Researcher: A tryptophan in a loop stands out at this mostly helical site on a bacterial tetratricopeptide repeat protein.

The target is: MKRMAILYGFLIGFVFLTGCTNKHYKNHYDLGKWYSDKGLVNEAILEFKAATRSDPNQYEAHLQLAIAYTKKGWYEYAIKEAETAFDLHPSDETYKLIQVIRDKRSLLPFEESINAEK

The starting minibinder is: SEEERRREILAALTQARRALLYLEEKGEGGVPVLRAAAKELLKILEKHGVMSKEKAKEYAEALEKNGSKEPSPEIIKKLHQLINELMDRFIPPE

Predicted structure:
Amino acid sequence: MKRMAILYGFLIGFVFLTGCTNKHYKNHYDLGKWYSDKGLVNEAILEFKAATRSDPNQYEAHLQLAIAYTKKGWYEYAIKEAETAFDLHPSDETYKLIQVIRDKRSLLPFEESINAEK
Amino acid sequence: SEEERRREILAALTQARRALLYLEEKGEGGVPVLRAAAKELLKILEKHGVMSKEKAKEYAEALEKNGSKEPSPEIIKKLHQLINELMDRFIPPE
């Protein structure tokens, strides 16, 4: 139908390009959580980084970013963000996250640290 | 600048992923969104020398092949893989 062609050319590319309104697409933190829930770790990282730029003192964004970096195996970045989250909001949760990341970091480079002894 | 290039590429990758997710939800109704977002991604990747003109044409043809029907599972898988690879490349801070 001719209406379908008009809808194709008009509707959807512009909706994505214009950024839908005031929904979670405008709130970087909420969008980051949405991506994280879908297992889209890379996209979540991008949104959580944008959230930390918008509000550097929002500890939850740093916390989520640390978790996302951990899933990527990027432990040095993960520890940095987890420490920032703890500095902003000292708690059992933020402290435990640091410990978990440190444990994971020490497991992955084990063979390297034994052989290199650097 | 290099930061503007990186941001533009990452934005296009994110939009293409959103379009793929929308296609998954809507089926055939999501095809126009995917084509628009994928064509924009290919244009940006070619613009910045990330993808050759020949490779971009290959993707574009595969995306158009089925008309109004959903693109083949092969091109859908290739798009997801392309996004993953380029995200891994352009997300790390340096």

Modeller: All structures and effects here are computed, from comparisons of predicted interfaces, and none is measured. Edited residues belong to the binder and their partners to the target. Each round is compared with the parent, the best design so far.

Researcher: The start has no reliable pose, so its contacts are unknown. What does Glu94 to Met, at the tail's tip, do?

Modeller: Predicted binding is about the same, so the parent stays. Met94 only grazes Tyr77.

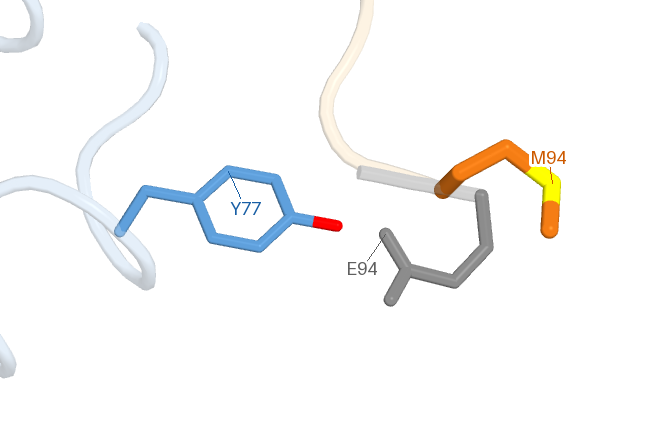
Glu94 to Met beside Tyr77, with the old side chain gray, the new one orange and target residues blue. Only one of the repeated predictions is pictured each time, with dashes for its possible hydrogen bonds; a bond that most other predictions lack is treated as absent in the text.

Researcher: And Pro92 to Glu, in that same unplaced tail?

Modeller: Predicted binding is far stronger, and this becomes the parent. Glu92 hydrogen-bonds to Lys49 through its backbone. Removing proline's rigid ring may let the tail settle against the target.

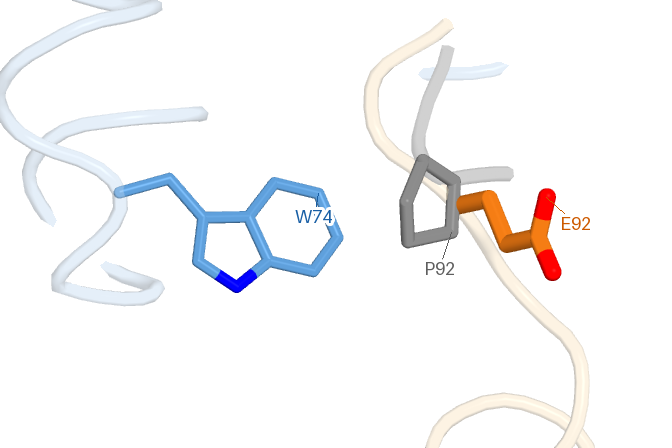
Pro92 to Glu near Trp74.

Researcher: Asp88, in helix 4, hydrogen-bonds to Asn42 and forms a salt bridge with Lys72. What about Asp88 to Asn?

Modeller: Expected affinity holds level, and the parent stays. Asn88 hydrogen-bonds to both partners, so the charge seems dispensable.

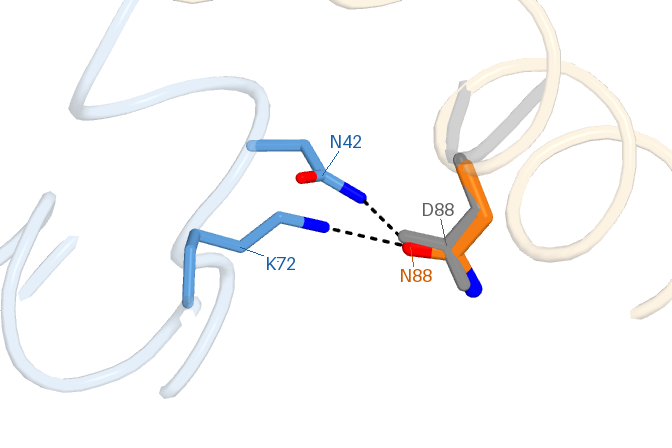
Asp88 to Asn with Asn42 and Lys72.

Researcher: Take Leu10 to Met, Thr14 to Leu and Ile91 to Thr. In helix 1, Leu10 rests on Leu46, and Thr14 skims Tyr35, Glu43 and Leu46. The tail's Ile91 nestles against Asn42, Ile45, Leu46 and Trp74.

Modeller: This variant is predicted to bind more weakly and is dropped. Met10 keeps Leu46, and Leu14 meets Tyr35 and Glu43. Polar Thr91 loses Ile45 and Leu46, a plausible cause, though not isolated.

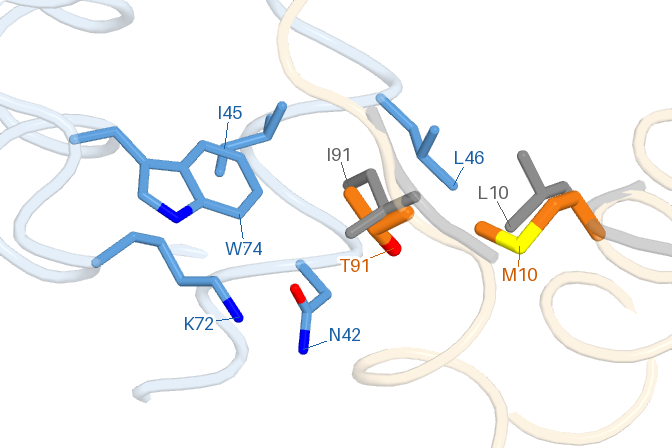
Ile91 to Thr and Leu10 to Met around Asn42, Ile45, Leu46 and Trp74.

Researcher: What about Thr14 to Phe, Met87 to Leu and Ile91 to Ser? Met87 lies against Asn42 and Glu43.

Modeller: Predicted binding is much weaker, so these are discarded. Phe14 meets Asn42, Glu43 and Leu46, but Leu87 keeps only Asn42, to which Ser91 hydrogen-bonds. The pose shifts, and the binder's Leu21, Glu92 and Pro93 lose contacts. Lost nonpolar packing may contribute.

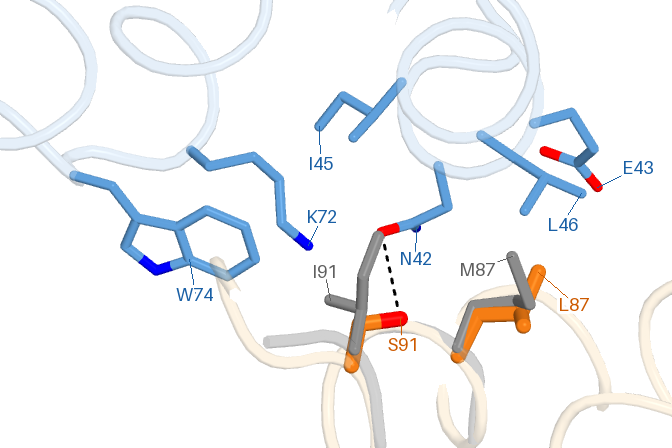
Ile91 to Ser and Met87 to Leu around Asn42, Glu43, Ile45 and Leu46.

Researcher: And Ile91 to Lys alone, at that spot by Ile45 and Leu46?

Modeller: It is expected to reduce affinity sharply and is dropped. No reliable pose remains, probably because a charge suits this greasy patch poorly.

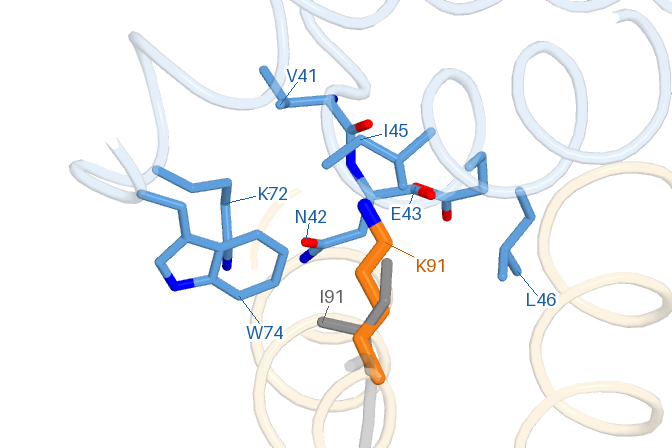
Ile91 to Lys, laid onto the parent's pose, near Ile45, Leu46 and Trp74.

Researcher: Consider Tyr22 to Phe, Val33 to Ile and Asn84 to Asp. Tyr22 has no lasting contact, Val33 in helix 2 leans on Phe16, and Asn84 grazes Asn42.

Modeller: Predicted binding is stronger, and all three enter the parent. Phe22 rests against the target's Thr21, Ile33 brushes Leu17, and Asp84 still grazes Asn42. The new aromatic contact may help, but credit cannot be divided.

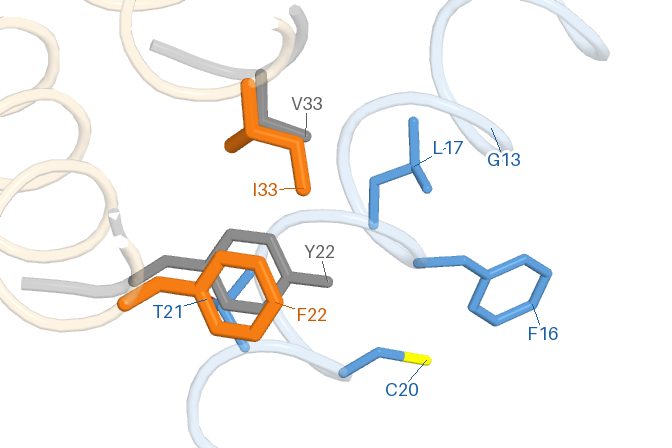
Val33 to Ile and Tyr22 to Phe near Phe16, Leu17 and Thr21.

Researcher: Glu94 now brushes Lys49. What does Glu94 to Asp do?

Modeller: Predicted binding hardly changes, so the parent stays. The shorter acid skims Lys49 and Tyr77. Elsewhere, the binder's Phe22 picks up Leu17 and its Ala37 picks up Phe14, without evident benefit.

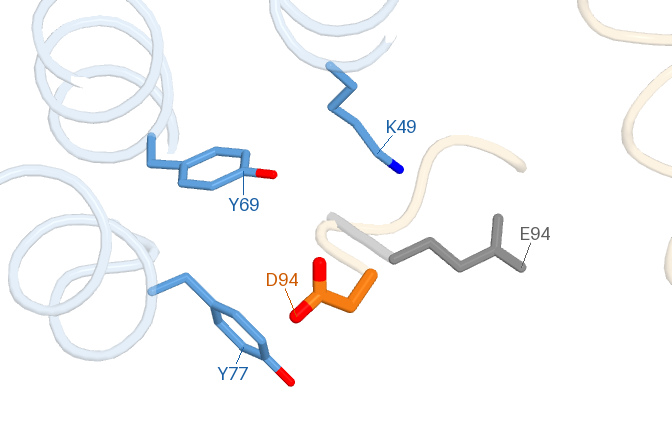
Glu94 to Asp near Lys49 and Tyr77.

Researcher: Pro93 sits against Tyr69, Trp74 and Tyr77, with a backbone hydrogen bond to Tyr69. How does Pro93 to Val fare?

Modeller: It is predicted to bind more weakly and is set aside. Val93 touches the same rings, but its backbone bond goes to Lys49. Proline's ring probably fits these aromatics better and steadies the tail.

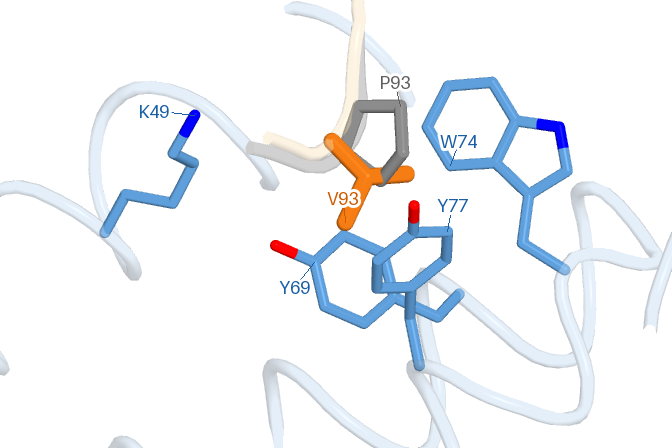
Pro93 to Val with Lys49, Tyr69, Trp74 and Tyr77.

Researcher: What about Glu25 to Lys, in helix 1, where the glutamate just reaches Thr21?

Modeller: That is expected to reduce affinity, so Glu25 stays. Lys25 finds no lasting partner, while the binder's Arg18 gains packing against Tyr35. The contacts leave the decline unexplained.

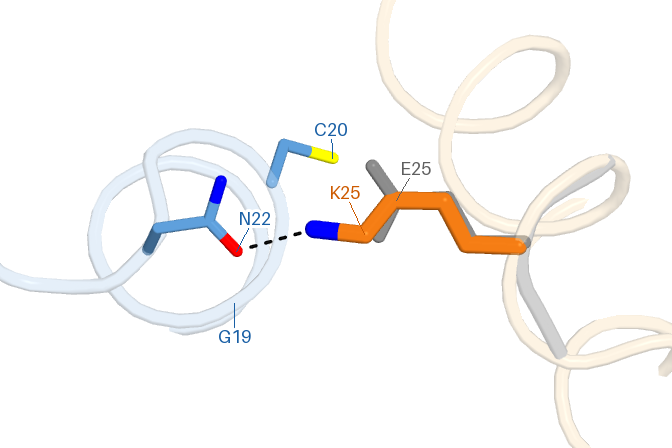
Glu25 to Lys near Gly19, Cys20 and Asn22, with the old binder laid onto the new pose.

Researcher: Arg17, in the same helix, lies along Leu40 and Glu43, forming a salt bridge with the latter. And Arg17 to His?

Modeller: Predicted binding is far weaker, and the edit is dropped. His17 keeps only a hydrogen bond to Glu43, and the pose moves. Histidine probably lacks the reach and charge needed here.

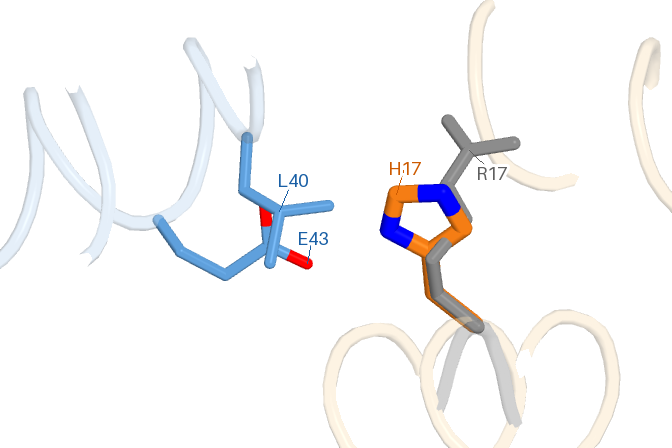
Arg17 to His with Leu40 and Glu43, the old binder laid onto the new pose.

Researcher: Ile83, in helix 4, lightly touches Glu43. What of Ile83 to Glu?

Modeller: Expected affinity falls steeply, so Ile83 stays. The variant has no dependable pose. The new acid may repel Glu43 or disturb the binder's own packing.

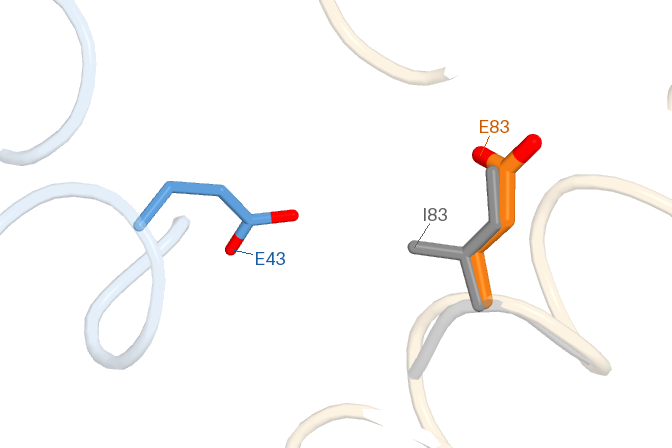
Ile83 to Glu, laid onto the parent's pose, beside Glu43.

Researcher: How about Ile91 to Val? The isoleucine still contacts Asn42, Ile45, Leu46 and Trp74.

Modeller: This is predicted to bind more tightly and becomes the parent. Val91 gives up Trp74 but keeps the others. A smaller side chain that is still nonpolar may seat more comfortably.

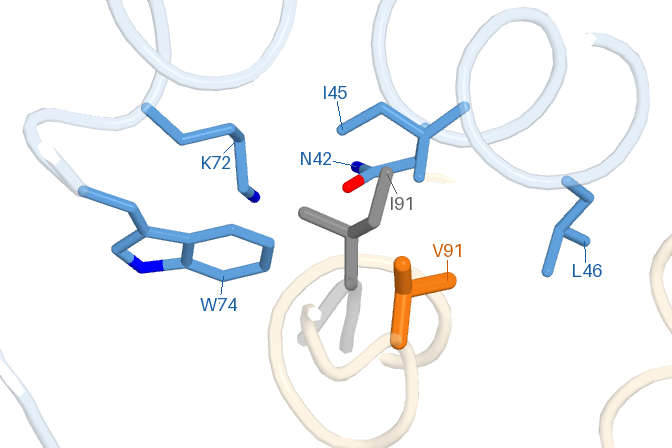
Ile91 to Val among Asn42, Ile45, Leu46 and Trp74.

Researcher: Take Glu25 to Ala, Ala36 to Ile and Asp88 to Asn. The first two lack stable contacts, while Asp88 holds Asn42 and Lys72.

Modeller: Predicted binding is similar, and the parent stays. In a shifted pose, Ala25 skims Gly19 and Cys20, Ile36 meets Tyr8, and Asn88 bonds to both partners. The binder's Leu21 and Phe22 gain Phe16 and Val15, so extra contacts need not help.

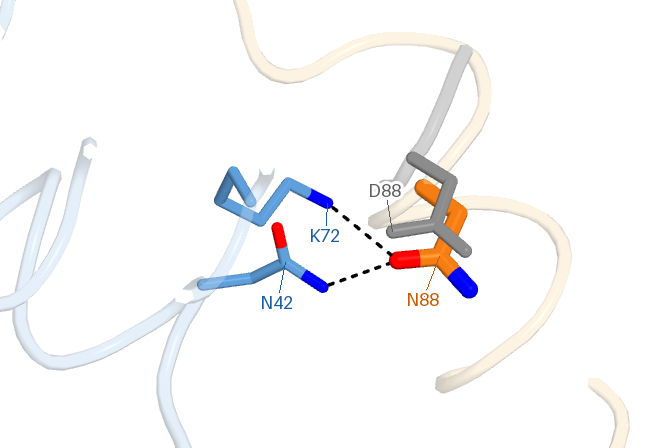
Asp88 to Asn beside Asn42 and Lys72.

Researcher: And Arg18 to Met, Ile33 to Arg and Glu40 to Ser? Arg18 hydrogen-bonds to Tyr35 and pairs with Glu47, Ile33 has no firm partner, and Glu40 grazes Ile6 and Phe10.

Modeller: Expected affinity barely moves, so none is kept. The pose shifts: Met18 lies against Leu17 and Tyr35, Arg33 brushes Val15, and Ser40 has no regular contact. Nonpolar packing may offset the lost salt bridge.

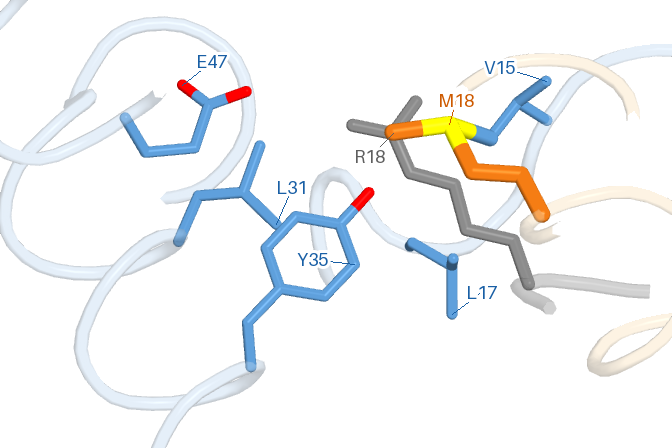
Arg18 to Met near Leu17, Tyr35 and Glu47.

Researcher: What about Glu40 to Tyr, Met87 to Ile and Val91 to Pro? Glu40 grazes Ile6 and Phe10, Met87 covers Asn42, Glu43 and Leu46, and Val91 covers Asn42, Ile45 and Leu46.

Modeller: The trio is predicted to bind much more weakly and is discarded. No trustworthy pose emerges. Altering both residues over Leu46 may be responsible, though Tyr40 could contribute.

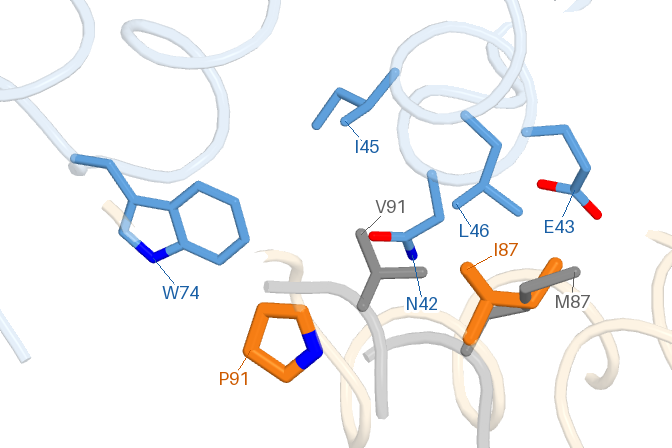
Met87 to Ile and Val91 to Pro, laid onto the parent's pose, near Asn42, Ile45 and Leu46.

Researcher: Consider Glu70 to Leu, Glu92 to Lys and Glu94 to Asp. Glu70, in a loop, has no lasting contact. The other two backbones bond to Lys49, and Glu94 also hydrogen-bonds to Tyr77 and rests on it.

Modeller: Predicted binding is far weaker, so the parent stays. Leu70 stays unengaged, Lys92 and the binder's Val91 meet Trp74, and the Pro93 and Asp94 backbones bond to Tyr77. Both Lys49 bonds vanish, perhaps through repulsion from Lys92, though that edit is not isolated.

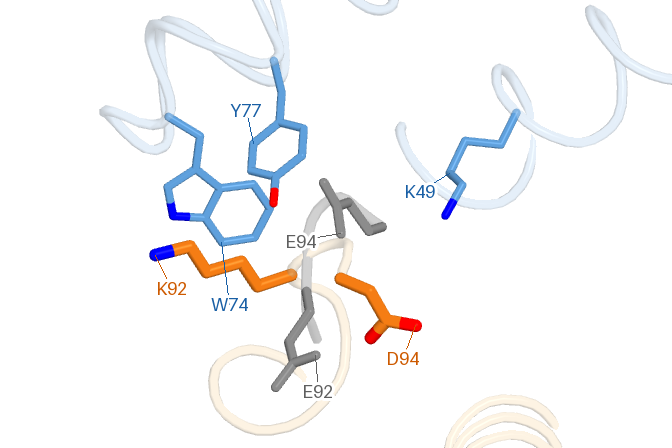
Glu94 to Asp and Glu92 to Lys with Lys49, Trp74 and Tyr77.

Researcher: Lys39, in helix 2, has no consistent partner. What does Lys39 to Tyr do?

Modeller: Predicted binding is essentially unchanged, and the parent stays. Tyr39 finds no partner either, which probably explains it.

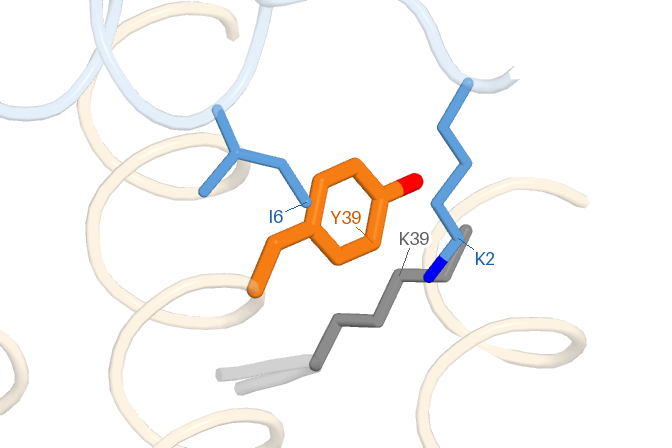
Lys39 to Tyr near Lys2 and Ile6.

Researcher: And Leu10 to Asn, Glu40 to Ile and Ile83 to Ala? Leu10 rests on Leu46, Glu40 skims Ile6 and Phe10, and Ile83 grazes Glu43.

Modeller: Together they are expected to reduce affinity and are dropped. Asn10 still meets Leu46 and Ile40 presses on Phe10, but Ala83 loses touch and the binder's Met87 leaves Leu46. Poorer nonpolar cover of Leu46 may be the cost.

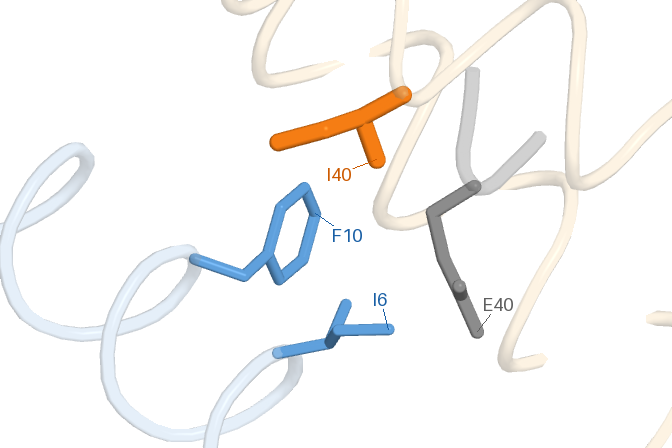
Glu40 to Ile near Ile6 and Phe10.

Researcher: Which design is best overall?

Modeller: The one carrying Tyr22 to Phe, Val33 to Ile, Asn84 to Asp, Ile91 to Val and Pro92 to Glu. It has a confidently modelled interface and is predicted to bind far more tightly than the start.

Its sequence is: SEEERRREILAALTQARRALLFLEEKGEGGVPILRAAAKELLKILEKHGVMSKEKAKEYAEALEKNGSKEPSPEIIKKLHQLIDELMDRFVEPE

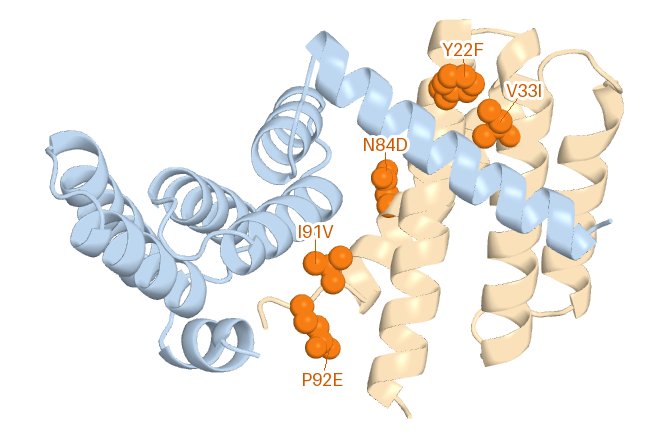
The final complex, with the target pale blue, the binder pale orange and side chains that differ from the start as orange spheres.

Researcher: What does this target want from a binder?

Modeller: The predictions favor nonpolar cover of the target's Ile45 and Leu46: compact valine at binder position 91, with Met87 and Leu10 alongside on Leu46. In the tail, they favor Glu92 with its backbone bonded to Lys49, and Pro93 against Tyr69, Trp74 and Tyr77. Position 88 takes aspartate or asparagine for Asn42 and Lys72.

On helix 1, they favor Arg17 paired with the target's Glu43. The binder's Leu21 and Phe22 add packing on Trp34 and Phe16, while Arg18 appears replaceable.

They disfavor lysine and probably other polar residues at binder position 91, proline at 92, valine at 93, histidine at 17, lysine at 25 and glutamate at 83.